# Minibinder changes against a putative pre-16S rRNA nuclease

The target was a putative pre-16S rRNA nuclease from Clostridia.

Target sequence: MKILAVDYGLSRTGLAVSDIMGTIATPLEHLPSRNEDKMLTALLAVIANIRPEKIIMGLPLRTDMRESDMAERVKAFAVRLREASGLDVELLSEMYTTVIASKLLHENEKNSKKQRGLIDSAAAAVLLQSYLDKQKSL

Starting binder: SFVDRFADHVEAVARTRRQRRLARRFRRQARTFKNPLYAVVFLQLARFEVSGRADPESRRWLLRFLRAFGDDPDARAALRIVRQARRERRRRRQ

Structure prediction before any mutation:
Amino acid sequence: MKILAVDYGLSRTGLAVSDIMGTIATPLEHLPSRNEDKMLTALLAVIANIRPEKIIMGLPLRTDMRESDMAERVKAFAVRLREASGLDVELLSEMYTTVIASKLLHENEKNSKKQRGLIDSAAAAVLLQSYLDKQKSL
Amino acid sequence: SFVDRFADHVEAVARTRRQRRLARRFRRQARTFKNPLYAVVFLQLARFEVSGRADPESRRWLLRFLRAFGDDPDARAALRIVRQARRERRRRRQ
């Protein structure tokens, strides 16, 4: 099963894809996401090209009010993505906490826009790989 | 850790004793990186060197990642180690 991971962000969205056997996660080029309509259009083009059977997204755990706002934005985008793509979109909260901690270790005000996008797609690959490994341990 | 899970996949593509030894060396190196995303990117490149097979677009993306962070000594070390492993593998094919 080929799976696409979408690490949704307000400015940038990281992407990763699995192989057809669902074994290895590989990062893809990130998408700018300040304009969500344009980002959704670009994401649908990616989906048309790679033809995943399923989408996963990170869902930030609510530990304070700020994460509550971001979780609601992720859920809203997931609805749009399901409707536009016709694909299953699964939200992953438990695994995403580890991904968030890793991204915070890499966040630096001196990072360029290009560097930050690369971090986001590497984080999407980590999320996807954790999901694939958990599926195999069932 | 997720770094160790990526290292497991590098060992899984090893078919010979030499490739297993190489994969274990890559795991030890990845554990020294302070930045776990560098470790993951390094291990994805390492998997290509252990198996001798690479998706060219994926390899280009991963190298671009490490080059973009070339001021970081861990990213430089990752590039050096992967390039040396590639050179050693190419010499053995001659």

All structures and binding outcomes here are predictions from modeling, not measurements.

## The binder's helix 4 and neighboring loop

The first candidate changed the binder's Asp72 to Asn, at a loop position with no steady target contact. The change was predicted to weaken binding. Asn72 only grazed the target's Glu109, while the binder's Phe6 and Val40 lost their packing against the target's Val126. Why removing this charge would disturb those distant contacts was unclear.

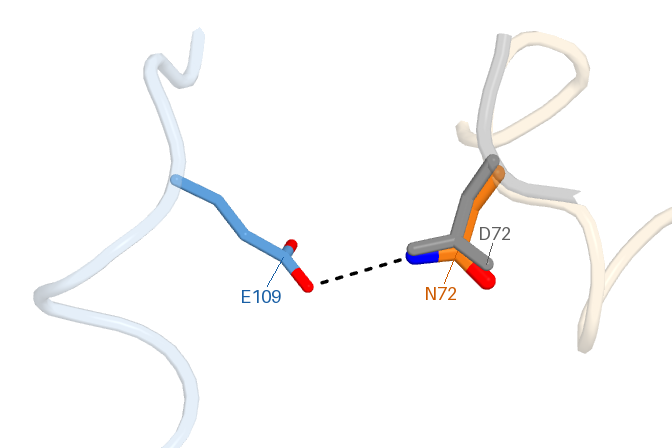
Asp72 to Asn near Glu109, with the old side chain gray, the new one orange and target residues blue. The close-ups each come from a single predicted structure, whose polar contacts are dashed; the text goes by what most predictions agree on, which may be fewer bonds.

Next came Phe65 to Ile in helix 4, where the ring had rested on the target's Leu118 and Ala122. Much weaker binding was computed, and no reliable bound arrangement emerged. Isoleucine is also hydrophobic, but its shorter, branched side chain probably could not cover the same surface as a flat ring.

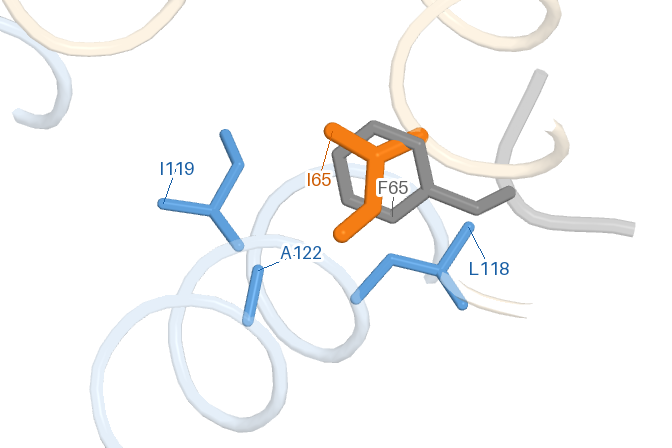
Phe65 to Ile beside the target's Leu118, Ile119 and Ala122.

## Contacts from the binder's helices 1, 3 and 4

One candidate combined Leu37 to Asp, Phe65 to Tyr and Ala68 to Phe. Leu37, in helix 3, had packed against the target's His106 and Ala122, Phe65 against Leu118 and Ala122, and Ala68 had made a backbone hydrogen bond with Gln115. With these changes, the complex was expected to be far less stable. The binder could not be placed confidently. Burying aspartate's charge may have been costly, though no change was tested separately.

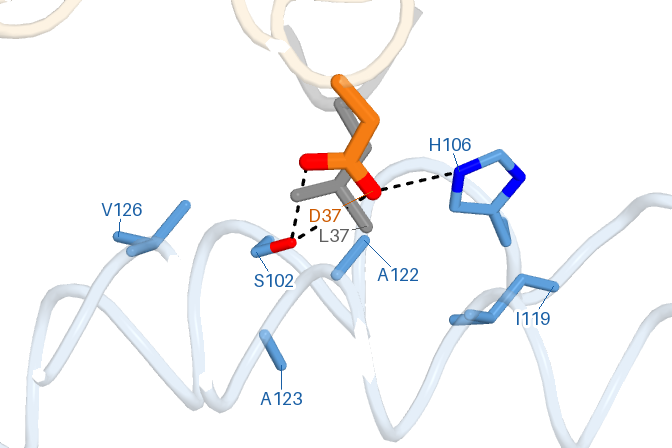
Leu37 to Asp among the target's His106, Ala122 and Val126.

Helix 1 then received Phe2 to Tyr, Arg5 to Ala and His9 to Thr. Phe2 had touched the target's Thr98 and Val126, Arg5 had formed a salt bridge with Asp133, and His9 had lain against Ile24 and hydrogen-bonded to Gln129 and Asp133. Compared with the running best, this produced looser predicted binding. Its placement was uncertain, but shortening both partners of Asp133 plausibly contributed.

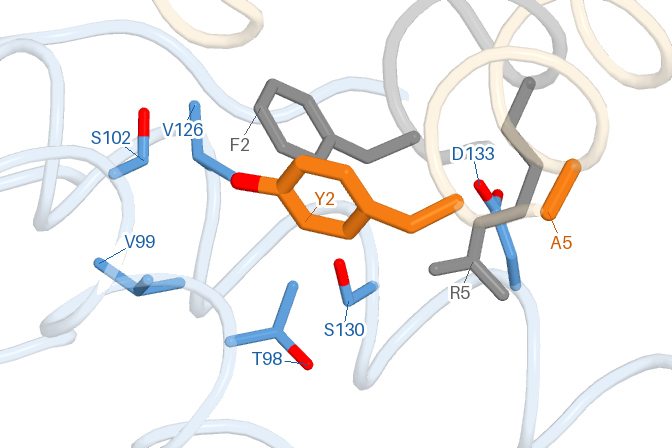
Phe2 to Tyr and Arg5 to Ala near the target's Thr98, Val126 and Asp133.

Leu37 to Met altered only the residue lying against the target's His106 and Ala122. It was predicted to weaken binding greatly, and the model found no convincing pose. Since methionine is similarly nonpolar, this site probably depended on leucine's particular shape.

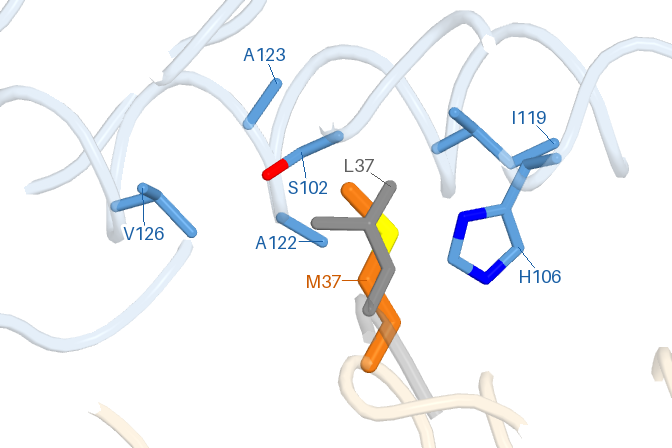
Leu37 to Met beside the target's His106, Ile119 and Ala122.

Tyr38 to Arg, Phe65 to Trp and Phe69 to Tyr came together. Tyr38 had contacted the target's His106, Phe65 had covered Leu118 and Ala122, and Phe69 had met Gln115 and Ile119. The computed result was much weaker binding, without a dependable structure. Larger rings may have crowded the target's helices, or the loss of Tyr38's ring may have mattered.

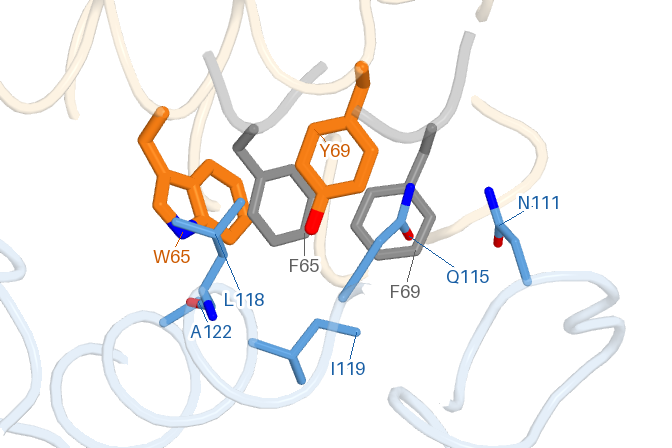
Phe69 to Tyr and Phe65 to Trp facing the target's Gln115, Leu118, Ile119 and Ala122.

Another candidate carried Leu37 to Ile, Gln44 to Leu and Leu62 to Val. Leu37 had packed on the target's His106 and Ala122, Gln44 had hydrogen-bonded to the Ala25 backbone, and Leu62 had touched Pro27. The resulting complex was predicted to be far less stable, and its geometry was unresolved. Leucine cannot supply glutamine's side-chain hydrogen bond, and isoleucine and valine branch close to the backbone, which suits helices less well. Either effect could have contributed.

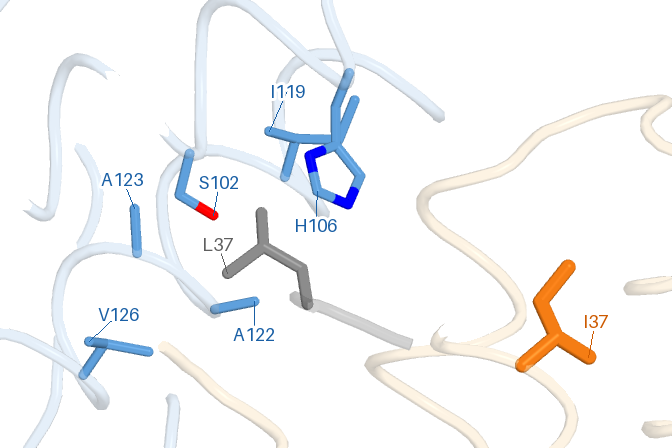
Leu37 to Ile, laid onto the earlier design's pose, near the target's His106 and Ala122.

Arg5 to Phe, Phe6 to Met and Val41 to Lys followed. Arg5 had paired with the target's Asp133, Phe6 had packed on Val126 and Gln129, and Val41 had just brushed Ala122. Relative to the running best, modeled binding was much looser, with no trustworthy pose. Possible causes included the removed salt bridge, the missing ring at position 6 and a new charge beside a nonpolar patch.

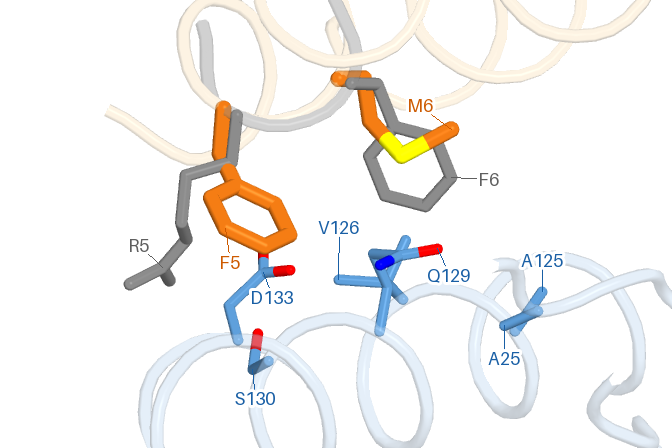
Arg5 to Phe and Phe6 to Met, laid onto the earlier design's pose, near the target's Val126, Gln129 and Asp133.

The next changes were Gln44 to His, Arg47 to Gln and Phe65 to Leu. The original residues had contacted the target's Ala25 backbone, Ile24, and Leu118 and Ala122, respectively. Together the changes were predicted to weaken binding sharply. No clear pose emerged. The result fitted a need for phenylalanine at position 65, although the helix 3 changes might also have been responsible.

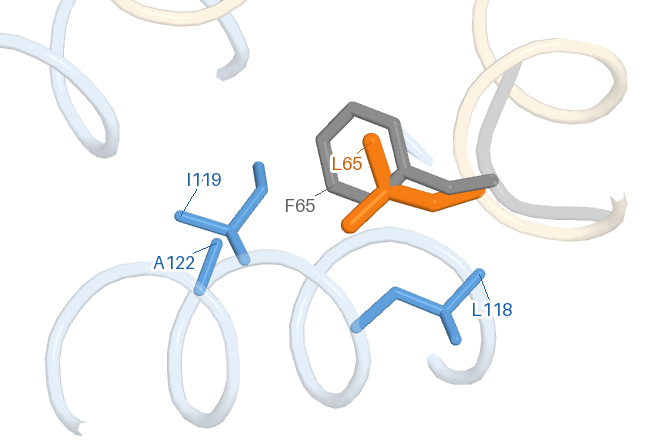
Phe65 to Leu against the target's Leu118, Ile119 and Ala122.

## Around the target's Pro27 and Leu118

Leu62 to Tyr replaced a helix 4 side chain that had packed on the target's Pro27. Much tighter binding was computed, and this candidate became the running best. Tyr62 kept the Pro27 contact, reached Ala125 and hydrogen-bonded to the backbone of Ala25. Tyrosine probably suited the site because its ring could lie against proline while its hydroxyl reached a polar backbone group.

The surrounding contacts also rearranged. The binder's Gln44 switched its hydrogen bond from the target's Ala25 to Gln129, Arg47 gained a salt bridge with Asp133, and His9 lost its hydrogen bonds to Gln129 and Asp133.

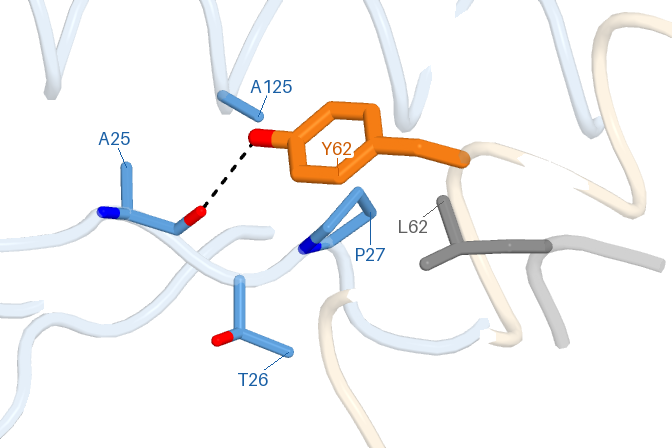
Leu62 to Tyr among the target's Ala25, Thr26, Pro27 and Ala125.

With Tyr62 carried forward, a candidate added Phe65 to Tyr, Ala68 to Glu and Phe69 to Tyr. Phe65 had covered the target's Leu118, Ile119 and Ala122, Ala68 had made a backbone hydrogen bond with Gln115, and Phe69 had packed on Gln115 and Ile119. This complex was expected to be much less stable.

Tyr65 nevertheless kept its packing and hydrogen-bonded to the target's His106. Tyr69 packed on His106 and Ile119 and bonded to the Gln115 backbone, while Glu68 lay on Leu118. The new bonds may not have repaid the cost of taking polar groups out of water. The binder's Asp72 also approached the like-charged Glu109 on the target.

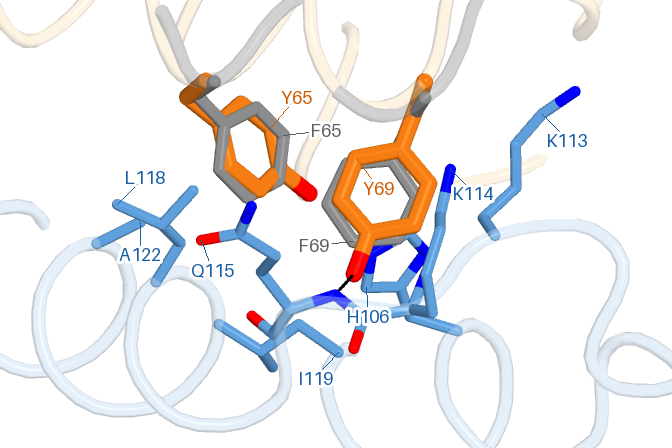
Phe69 to Tyr and Phe65 to Tyr near the target's His106, Gln115, Leu118 and Ile119.

## The binder's helix 1 and the target's Val126 and Asp133

His9 to Arg changed a residue that now simply rested against the target's Asp133. Compared with the running best, it produced about equivalent predicted binding and was not kept. Arg9 added a salt bridge to Asp133, but such pairs often gain little when they must compete with water.

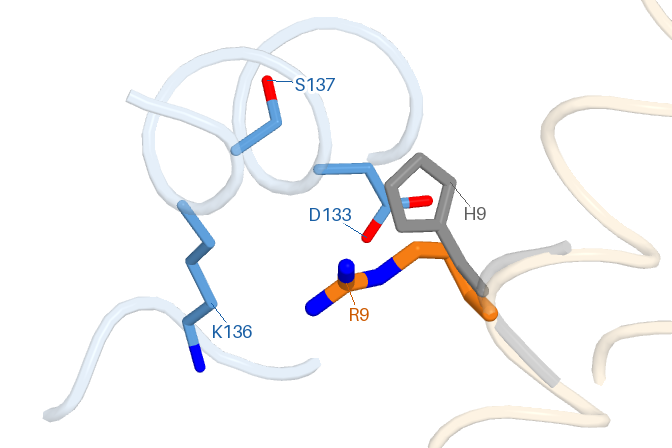
His9 to Arg near the target's Asp133, Lys136 and Ser137.

Phe6 to Arg replaced a ring packed against the target's Val126, Gln129 and Ser130. It was predicted to weaken binding substantially. Arg6 formed a salt bridge with Asp133 but gave up that packing, suggesting that the ring's fit was worth more than a charge pair.

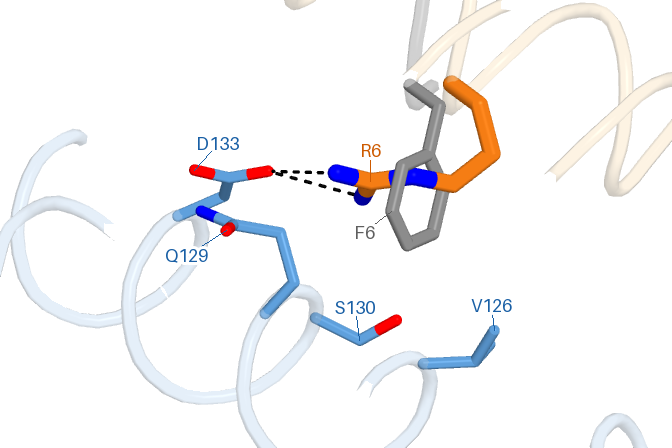
Phe6 to Arg beside the target's Val126, Gln129, Ser130 and Asp133.

The following candidate combined Phe2 to Leu, His9 to Arg and Asp71 to Gly. Phe2 had touched the target's Thr98 and Val126, His9 had touched Asp133, and the loop residue Asp71 had lacked a steady partner. Tighter binding was computed, and all three changes entered the running best.

Leu2 preserved the packing, and Gly71 made no lasting target contact. Arg9 paired with the target's Asp133, packed on Gln129 and hydrogen-bonded to the Thr23 backbone. Because Arg9 alone had made little difference, the gain probably required at least one accompanying change, perhaps through a better-seated helix or a more flexible loop.

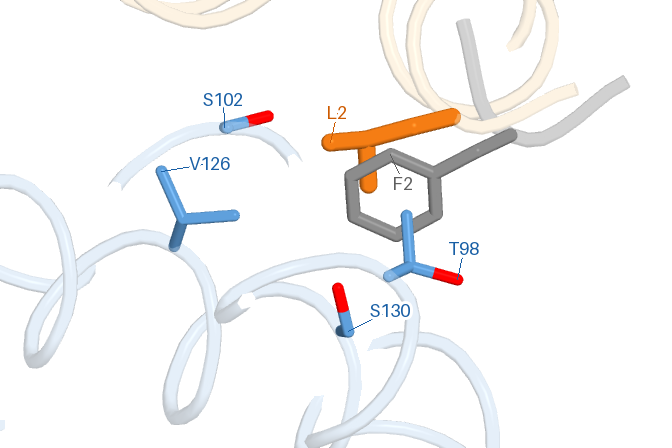
Phe2 to Leu beside the target's Thr98, Ser102, Val126 and Ser130.

Leu2 to Gln, Arg9 to His and Arg64 to Phe were then tried together. Leu2 had packed on the target's Thr98 and Val126, Arg9 had linked Thr23, Gln129 and Asp133, and Arg64 had formed a salt bridge with Glu29. The modeled complex was far less stable.

The binder shifted, with Gln2 keeping only Thr98 and His9 only Asp133. Phe64 packed on the target's Pro27, Leu118 and Ala122, while the binder's Trp61 lost Leu118 and Ser58 lost Thr26. The new ring may have displaced useful contacts, though its effect could not be separated from the losses in helix 1.

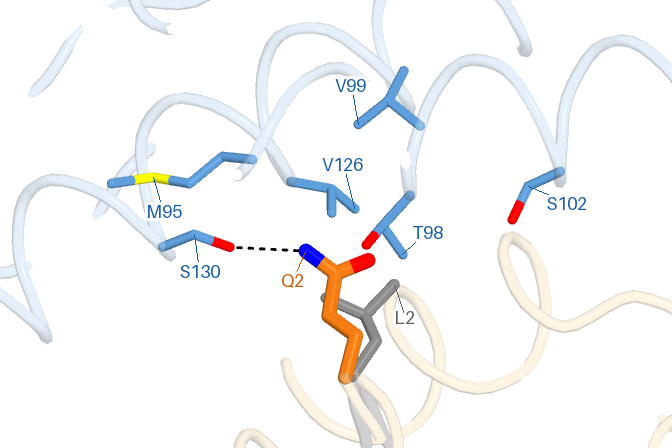
Leu2 to Gln near the target's Met95, Thr98 and Val126.

## The binder's loop before helix 4 and the helical contacts

Arg53 to Ile changed a loop residue with no consistent target contact. It left predicted binding essentially unchanged and was not retained. Ile53 found no steady partner either, which likely explained why its chemistry mattered so little.

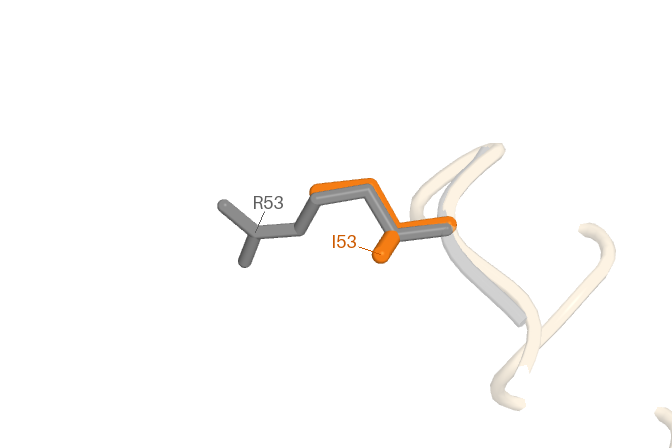
Arg53 to Ile, with no target residue close enough to be drawn.

Another candidate joined Arg9 to His, Ser58 to Ile and Phe69 to Tyr. Arg9 had engaged the target's Thr23, Gln129 and Asp133, Ser58 had hydrogen-bonded to Thr26, and Phe69 had packed on His106, Gln115 and Ile119. Computed binding was much weaker.

His9 retained only Asp133, Ile58 packed on Ile24 and Thr26 without a hydrogen bond, and Tyr69 bonded to the Gln115 backbone but left His106. The binder's Tyr62 also lost its bond to the target's Ala25, and Leu2 lost Val126. These losses apparently outweighed the contacts gained.

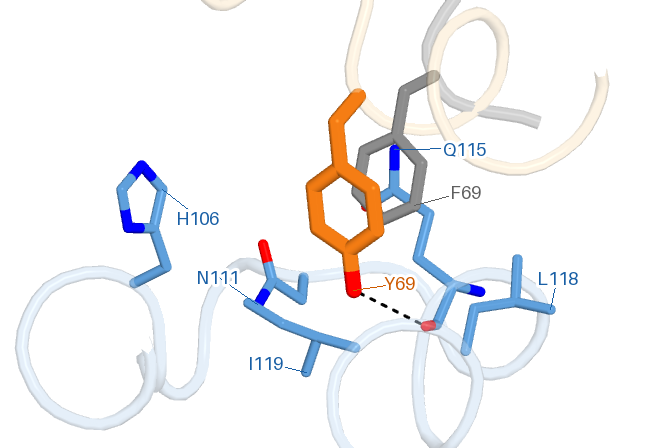
Phe69 to Tyr among the target's His106, Gln115, Leu118 and Ile119.

Arg5 to Met, Leu37 to Glu and Asp55 to Ser were also combined. Arg5 had only skimmed the target's Ser130 and Asp55 its Ile24 and Thr26, whereas Leu37 had packed on His106 and Ala122. The complex was expected to be far less stable.

Met5 reached the target's Met95 and Ser55 grazed Thr26, but Glu37 lost Ala122. The binder's Leu2 and Gln44 also lost the target's Val126 and Gln129, respectively. A charge in leucine's place was a plausible, though not isolated, cause.

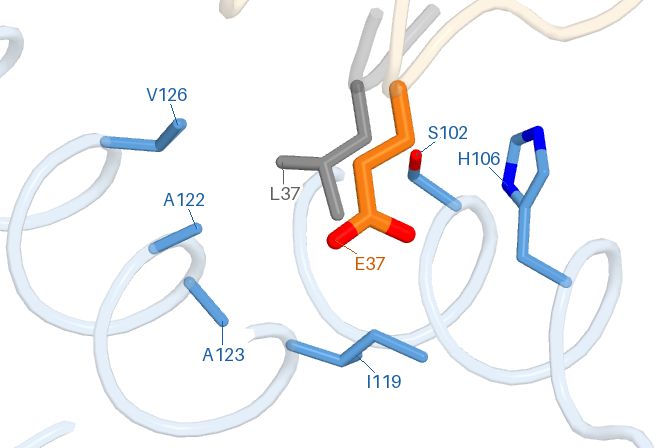
Leu37 to Glu near the target's His106, Ile119, Ala122 and Val126.

## What the predictions favored at this interface

The best design carried Phe2 to Leu, His9 to Arg, Leu62 to Tyr and Asp71 to Gly. Its interface was modeled with confidence, and it was predicted to bind much more tightly than the starting design.

Final binder: SLVDRFADRVEAVARTRRQRRLARRFRRQARTFKNPLYAVVFLQLARFEVSGRADPESRRWYLRFLRAFGGDPDARAALRIVRQARRERRRRRQ

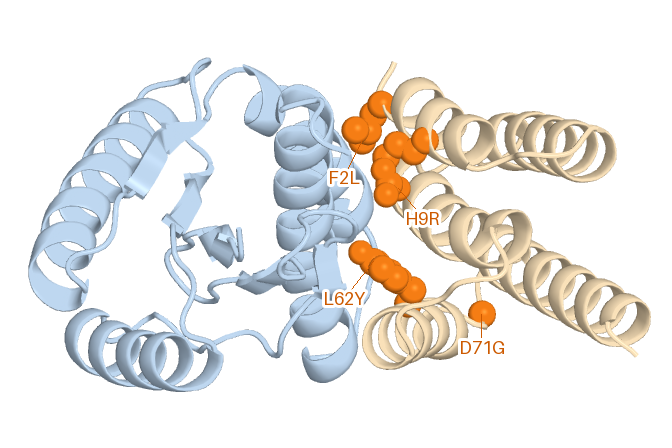
The final complex, with the target pale blue, the binder pale orange and side chains differing from the start as orange spheres.

The predictions favored closely fitted nonpolar side chains along the target's helices: the binder's Leu37 against His106 and Ala122, Phe65 against Leu118, Ile119 and Ala122, and Phe6 against Val126. Leu2, Trp61 and Phe69 extended this packing, although their individual contributions were not isolated.

Beside the target's Ala25 and Pro27, the predictions favored a ring with a hydrogen-bonding tip, and Tyr62 gave the clearest gain from a single change. Polar support came from the binder's Arg9, Gln44, Ser58 and Arg64, paired with the target's Asp133, Gln129, Thr26 and Glu29, respectively.

The predictions argued against reshaping Leu37 or Phe65, even conservatively, and against trading packing for charge. Added hydroxyls at binder positions 65 and 69 also fared poorly, though only combinations were tested. New polar contacts appeared most useful when the existing packing stayed in place.